Fitting a nanobody to Sigma-70 region 2

A helical surface that mixes leucine and phenylalanine with lysine and arginine poses two chemical problems at once. A binder must cover the hydrocarbon side chains while accommodating the positive charges beside them. Here that surface belonged to Sigma-70 region 2 from Micromonosporaceae, and the binder was a 116-residue nanobody.

Target sequence: MRADAEREYVEYARAGVPRLQRLAYTLCGDAHRASDLVQNTLVKLYTRWHRIRTVEHLDAYVRKMLLRQFLIEQRNPCARIRLSREVSNGG

Starting nanobody: QVQLVESGGGLVQPGGRLRLSCAASGFTESIALVQWYRQSPGTERELVAAIFIEGSLVDYGDSVKGRFTISRDNAKTTVYLEMNSLKPEDTATYYCSAFAGAKQYWGRGTQVTVSS

Structure prediction before any mutation:
């Protein structure tokens, strides 16, 4: 990732953490689990930043990433998420 | 004391429509997320739809996208599932689930049967 894009990511993530933490807390009910959810979401955002940084309604997009991450982890906390999705709960 | 009650299930012909309701009561913590699941005998529960109560962000299972719509009452105790263009494969027990205070709660389900 180029240095200018990386600075933009850091600024966005820093400004967005309080909002994402509040959203995550309403789902997890625990500050530590909420922080873990936000962190996992931000890691995905970082790896995809080049594609995502220019989407319309970036904040809404990132909220959806957090929600989808929660749904994935809630259903398959032991990293069965890709297998379940690909084989329709084959296990 | 905490209760989720599904209603609106029934028998309908293919191509028909139904509206399911999930009424929540007795919650002392705010409900953050409501989901609809469905299950046919001998299968695992399948996520049908989800709604985040604040902000009305929604998501759908692939098999129902475009046919089903999840929504909520602004008085805030009821979540709906509008089911259109129903197919025999939509036949299942439909369950409401809610997340509040880091706990997941379940209703007892309502039966939907799509048959000629």
């Amino acid at each position: 990732m180029r240095a200018d894009a990386e600075r933009e990511y850091v600024e966005y993530a820093r400004a967005g953490v309080p909002r994402l933490q509040r959203l995550a807390y309403t789902l997890c009910g625990d500050a530590h689990r909420a922080s873990d959810l936000v962190q996992n979401t931000l890691v995905k955002l970082y790896t995809r930043w080049h594609r995502i940084r220019t989407v319309e309604h970036l904040d809404a997009y990132v909220r959806k990433m957090l929600l989808r991450q929660f749904l994935i982890e809630q259903r398959n906390p032991c990293a069965r998420i890709r297998l379940s999705r690909e084989v329709s709960n084959g296990g | 004391q905490v209760q989720l009650v599904e209603s609106g299930g029934g028998l309908v012909q293919p191509g028909g429509r139904l509206r399911l309701s999930c009424a929540a009561s007795g919650f002392t913590e705010s409900i953050a997320l409501v989901q609809w699941y469905r299950q046919s005998p001998g299968t695992e529960r399948e996520l049908v739809a989800a709604i985040f109560i604040e902000g009305s962000l929604v998501d759908y299972g692939d098999s129902v996208k475009g046919r089903f719509t999840i929504s909520r009452d602004n008085a805030k105790t009821t979540v709906y599932l509008e089911m259109n263009s129903l197919k025999p494969e939509d036949t299942a027990t439909y369950y409401c689930s809610a997340f509040a205070g880091a706990k997941q709660y379940w209703g007892r389900g309502t039966q939907v049967t799509v048959s000629s």

All structures and binding outcomes came from computer prediction, and none was measured experimentally. Residues are numbered sequentially along each chain, not by an antibody scheme. Each mutant of the nanobody was compared with the parent sequence, meaning the best design up to that point.

Mutant 1. F52L altered a CDR2 phenylalanine that lay against target Leu23 and Leu27. The mutant scored above the starting design and became the parent sequence. Leu52 kept the Leu23 contact, and the nanobody shifted, bringing its Phe99 onto target Leu27 and its Glu44 into a salt bridge with target Arg80. A smaller hydrophobic group probably allowed better seating.

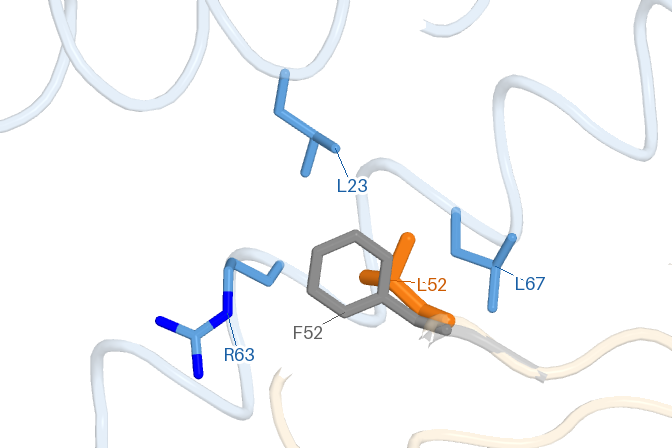
F52L near target Leu23, Arg63 and Leu67, with the old binder laid onto the new pose; the old side chain is gray, the new one orange and the target's residues blue. Only one of the repeated predictions is pictured each time, with dashes for its possible hydrogen bonds; the description keeps to bonds found in a majority of the models.

Mutant 2. L57W replaced a CDR2 leucine resting on target Ala60, Arg63 and Lys64. It was far inferior by the score. The model found no reliable binding arrangement, suggesting that the rigid indole ring was too large to lie against this helix.

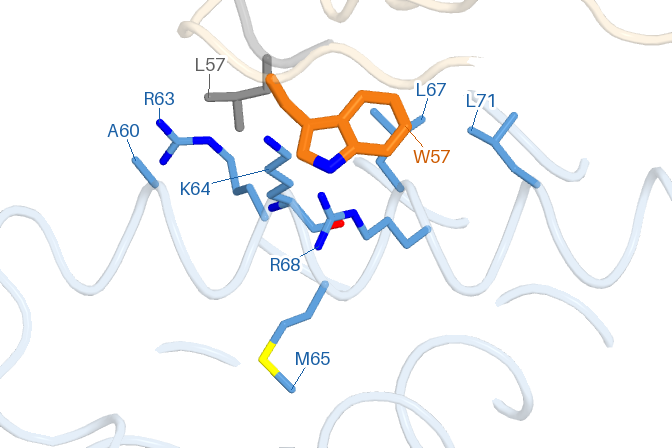
L57W laid onto the earlier pose, near target Ala60, Arg63, Lys64 and Leu67.

Mutant 3. A102G removed the methyl group of a CDR3 alanine that touched target Tyr25. The mutation was predicted to strengthen binding and was kept. Gly102 only grazed the target from Thr26 to Gly29. Nanobody Asp59 moved its packing from target Leu71 to Arg68, Phe99 exchanged target Leu27 for Gln74, and Glu44 stopped packing on target Arg80. Glycine's small size or flexibility may have let the loop settle.

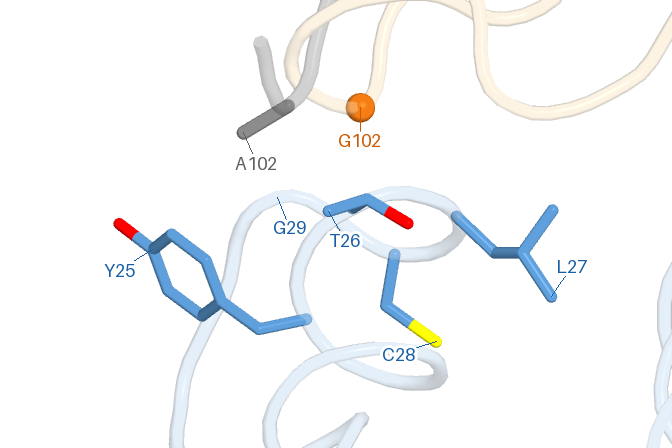
A102G beside the target segment from Tyr25 to Gly29.

Mutant 4. A50W enlarged a CDR2 alanine that just reached target Leu71. The mutant scored far below the parent sequence. Trp50 lay against target Lys64 and Leu67, but nanobody Leu47 lost target Leu71, and Asp59 no longer packed on target Arg68. The ring apparently made its contacts at its neighbors' expense.

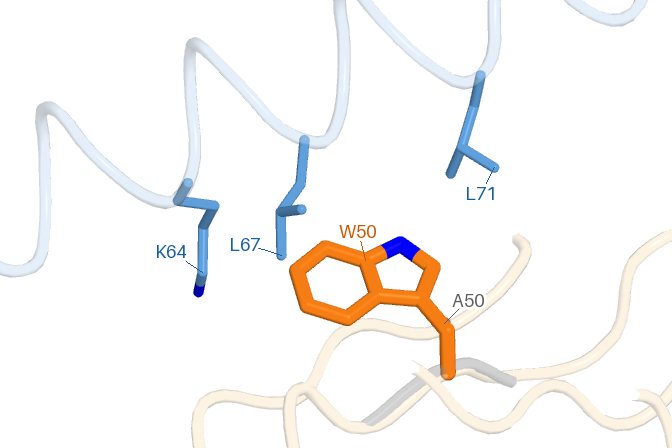
A50W near target Lys64, Leu67 and Leu71, with the old binder laid onto the new pose.

Mutant 5. A32N and F99Y were made together, changing a CDR1 alanine on target Thr26 and Leu27 and a CDR3 phenylalanine on target Phe70 and Gln74. The pair was predicted to weaken binding. Tyr99 kept its packing and added a hydrogen bond to Gln74, whereas Asn32 merely brushed Thr26. Lost packing may have outweighed the new bond, but neither mutation was isolated.

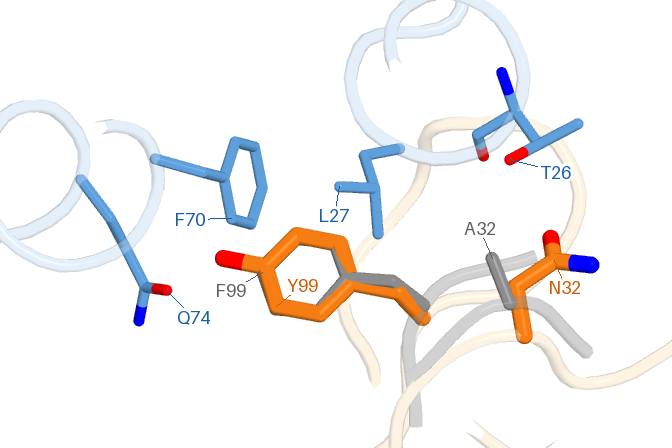
A32N and F99Y with target Thr26, Leu27, Phe70 and Gln74.

Mutant 6. G102R put a long, charged side chain on the glycine that skimmed target Thr26 through Gly29. By the model, this mutant was less likely to bind. Arg102 reached target Tyr25 and Gly29, Ala50 gained target Leu71, and Phe99 moved from target Gln74 back to Leu27. Since glycine had also outscored alanine, this loop position seemed to prefer having no side chain.

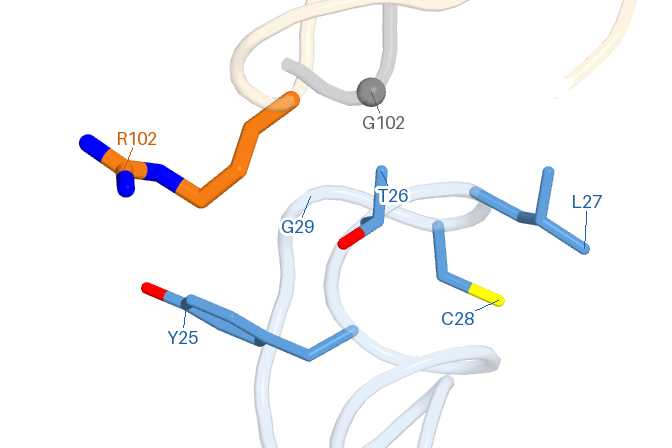
G102R beside target Tyr25 through Gly29.

Mutant 7. E54Y exchanged a CDR2 glutamate in faint contact with target Leu23 and Arg63. It was predicted to weaken binding greatly. Tyr54 found no stable partner, although nanobody Ala50 gained packing on target Leu71. Removing a negative charge near a basic surface may have mattered, but the contacts did not explain so large a loss.

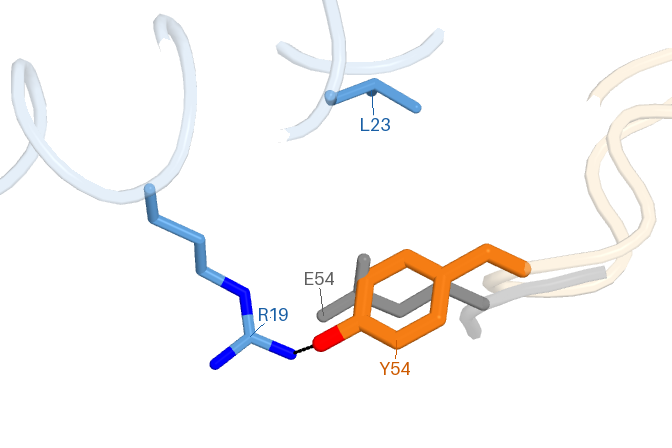
E54Y with target Arg19 and Leu23.

Mutant 8. G55E added a carboxylate to a CDR2 glycine at the fringe of target Arg63. The mutant scored level with the parent sequence and was not kept. Glu55 packed against Arg63 and formed a salt bridge with it, while Leu52 gained target Leu67. The ion pair perhaps only repaid the cost of shedding water and restricting the loop.

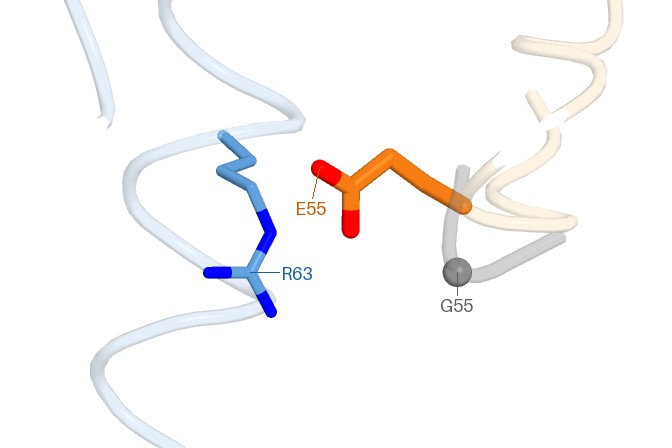
G55E beside target Arg63.

Mutant 9. F99V shortened the CDR3 side chain that lay on target Phe70 and Gln74. This mutant was superior by the score and became the parent sequence. Val99 retained Phe70 and touched target Leu27 in place of Gln74. A compact, branched hydrocarbon probably suited these nonpolar partners better than an aromatic ring did.

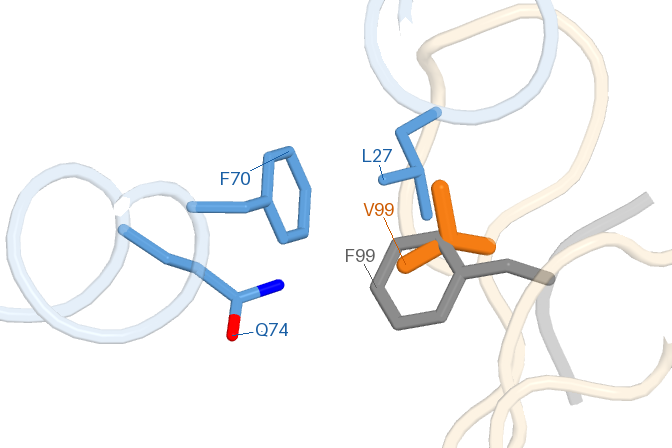
F99V among target Leu27, Phe70 and Gln74.

Mutant 10. A32L and V58K changed the CDR1 alanine on target Thr26 and a CDR2 valine whose backbone hydrogen-bonded to target Lys64. The double mutant was much less likely to bind, by the model, which could not place it with confidence. Crowding at position 32 and charge repulsion at position 58 were both plausible, and their effects could not be separated.

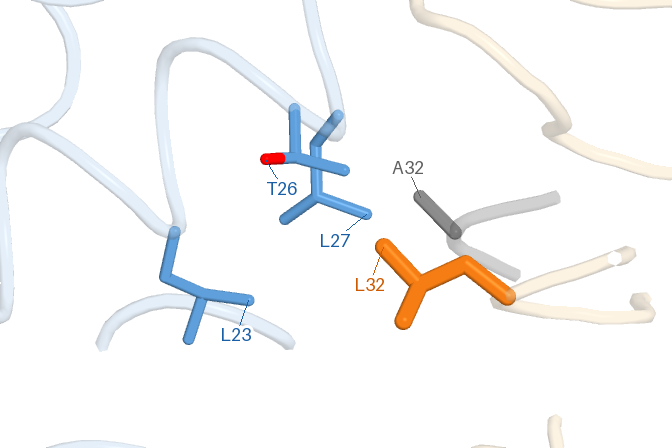
A32L near target Leu23, Thr26 and Leu27.

Mutant 11. D59T replaced the CDR2 aspartate that packed against target Arg68 and formed a salt bridge with it. The mutant scored below the parent sequence. Thr59 hydrogen-bonded to Arg68, and nanobody Glu54 gained a backbone hydrogen bond with target Arg63. These neutral interactions apparently could not substitute for the charge pair.

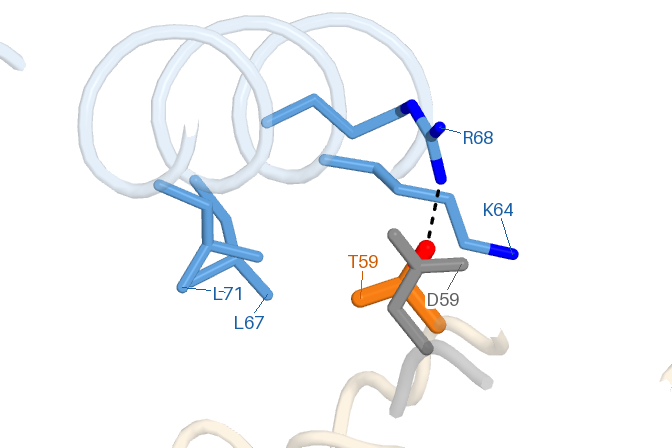
D59T with target Lys64, Leu67, Arg68 and Leu71.

Mutant 12. G101R altered a CDR3 glycine lightly touching target Thr26 and Gly29. Predicted binding was essentially unchanged, and the parent sequence stayed. Arg101 hydrogen-bonded to target Tyr25, and its backbone bonded to that of Thr26. Such bonds may have been worth little more than the bonds to water that they replaced.

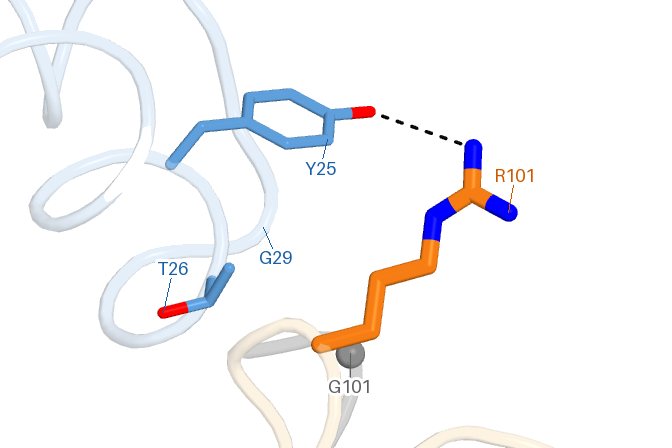
G101R near target Tyr25, Thr26 and Gly29.

Mutant 13. L57F substituted an aromatic ring for the leucine then lying on target Arg63 and Lys64. The result was far inferior by the score. Phe57 contacted target Ala60 and Arg63, and the backbone hydrogen bond from nanobody Val58 to Lys64 disappeared. As with tryptophan, bulk was the likely problem, here perhaps holding the backbone away from the helix.

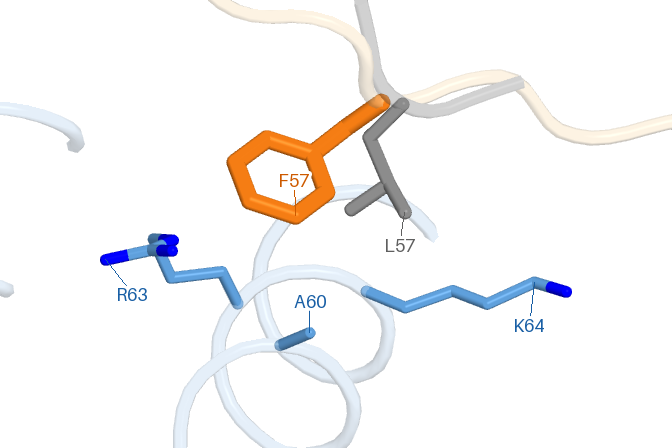
L57F against target Ala60, Arg63 and Lys64.

Mutant 14. Q35M and D59S replaced a CDR1 glutamine hydrogen-bonded to target Gln74 and the aspartate paired with target Arg68. Together they were predicted to weaken binding. Met35 packed on target Leu71 without the hydrogen bond, and Ser59 only grazed target Leu67 and Arg68. The loss agreed with that of D59T, leaving the effect of Q35M uncertain.

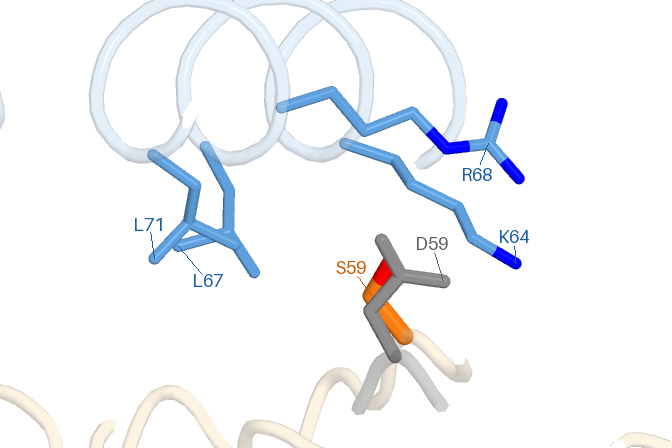
D59S near target Lys64, Leu67, Arg68 and Leu71.

Mutant 15. A32K, made alone, changed the alanine next to target Thr26. It scored far below the parent sequence. No dependable pose emerged, possibly because a long, charged side chain could not fit where a methyl group had sufficed.

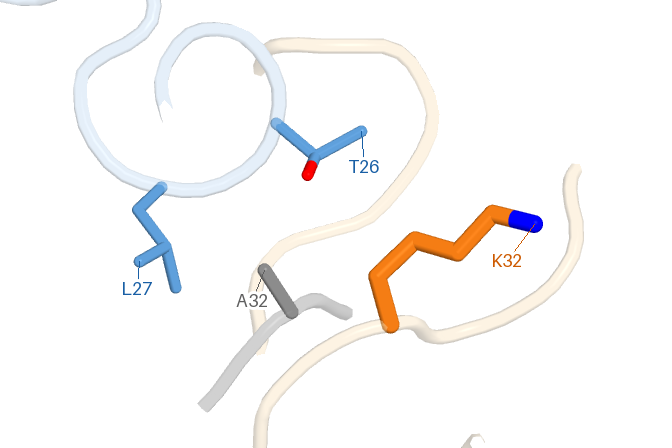
A32K near target Thr26 and Leu27.

Mutant 16. A32H placed an imidazole ring at the same contact with target Thr26. The model rated it less likely to bind. His32 still touched Thr26, but the nanobody shifted, bringing its Gln35 onto target Leu71 and its Trp106 onto target Leu83. Every mutant with a larger residue 32 had lost ground, which suggested limited room there.

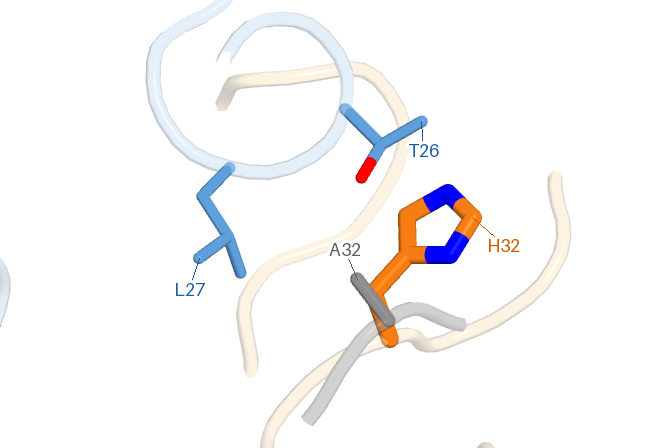
A32H beside target Thr26 and Leu27.

Mutant 17. L57I and V58T changed the leucine on target Arg63 and Lys64 and the valine whose backbone bonded to Lys64. The pair scored above the parent sequence and was carried forward. Ile57 lay on target Ala60 and Lys64, and Thr58 preserved the backbone bond. Both mutations kept roughly the original volume and may have refined the fit, though neither could be credited alone.

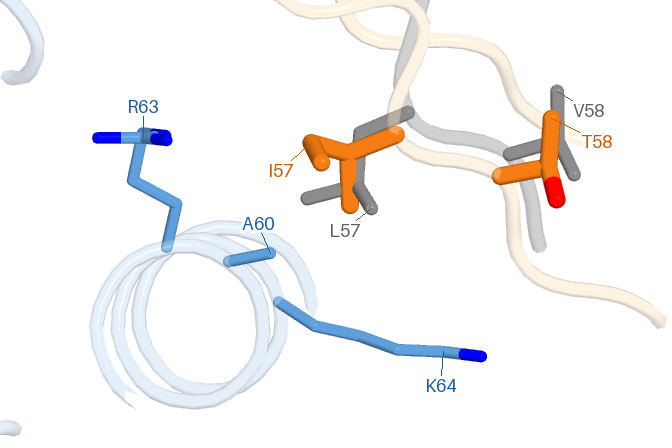
L57I and V58T along target Ala60, Arg63 and Lys64.

Mutant 18. L52N put an amide in place of the leucine that now covered target Leu23 and Leu27. A large weakening of binding was predicted. Asn52 made no lasting contact, and the nanobody shifted, separating its Ala32 from target Thr26 and its Ile57 from target Ala60 and breaking the Thr58 backbone bond. Since asparagine is close to leucine in size, polarity was the likely cause.

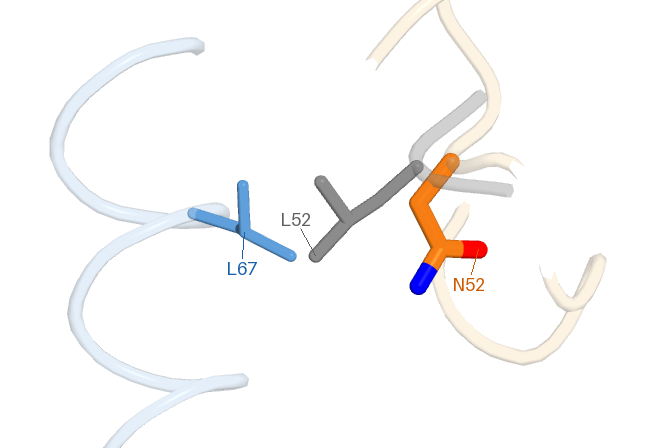
L52N near target Leu67, with the old binder laid onto the new pose.

Mutant 19. E29F changed a CDR1 glutamate that had no consistent contact with the target. The mutant scored about the same as the parent sequence and was not kept. Phe29 likewise found no partner, so this position probably lay outside the interface.

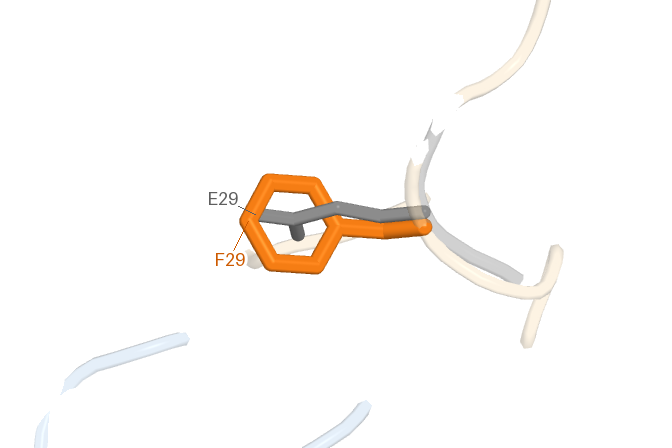
E29F, with no target residue close enough to be drawn.

The best design was therefore mutant 17, carrying F52L, A102G, F99V, L57I and V58T. It scored far above the starting nanobody, and its interface was predicted with confidence.

Final nanobody: QVQLVESGGGLVQPGGRLRLSCAASGFTESIALVQWYRQSPGTERELVAAILIEGSITDYGDSVKGRFTISRDNAKTTVYLEMNSLKPEDTATYYCSAVAGGKQYWGRGTQVTVSS

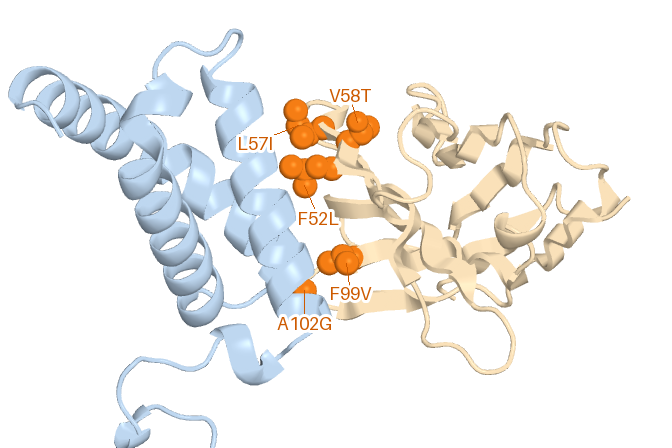
The final complex, with the target pale blue, the binder pale orange and the side chains that differ from the start shown as orange spheres.

The predictions favored moderate-sized aliphatic groups over the target's hydrophobic surface. Nanobody Leu52 covered target Leu23 and Leu27, Val99 met Leu27 and Phe70, and Ile57 lay on Ala60 and Lys64. Nanobody Leu33, on target Leu27, Leu67 and Phe70, and Leu47, on target Leu71, completed the packing but were never varied.

Among polar contacts, the predictions favored aspartate at nanobody position 59 opposite target Arg68. The best designs also kept the backbone bond from position 58 to target Lys64, and in the final one nanobody Gln35, Tyr37 and Gln104 hydrogen-bonded to target Gln74. Extra polar contacts from positions 55 and 101 brought no predicted gain.

The model disfavored aromatic rings at nanobody positions 50, 54 and 57, a polar amide at 52 and loss of the charge at 59. It preferred alanine at 32 and glycine at 102 to the larger residues tried. Overall, the predictions favored compact side chains that preserved their neighbors' contacts.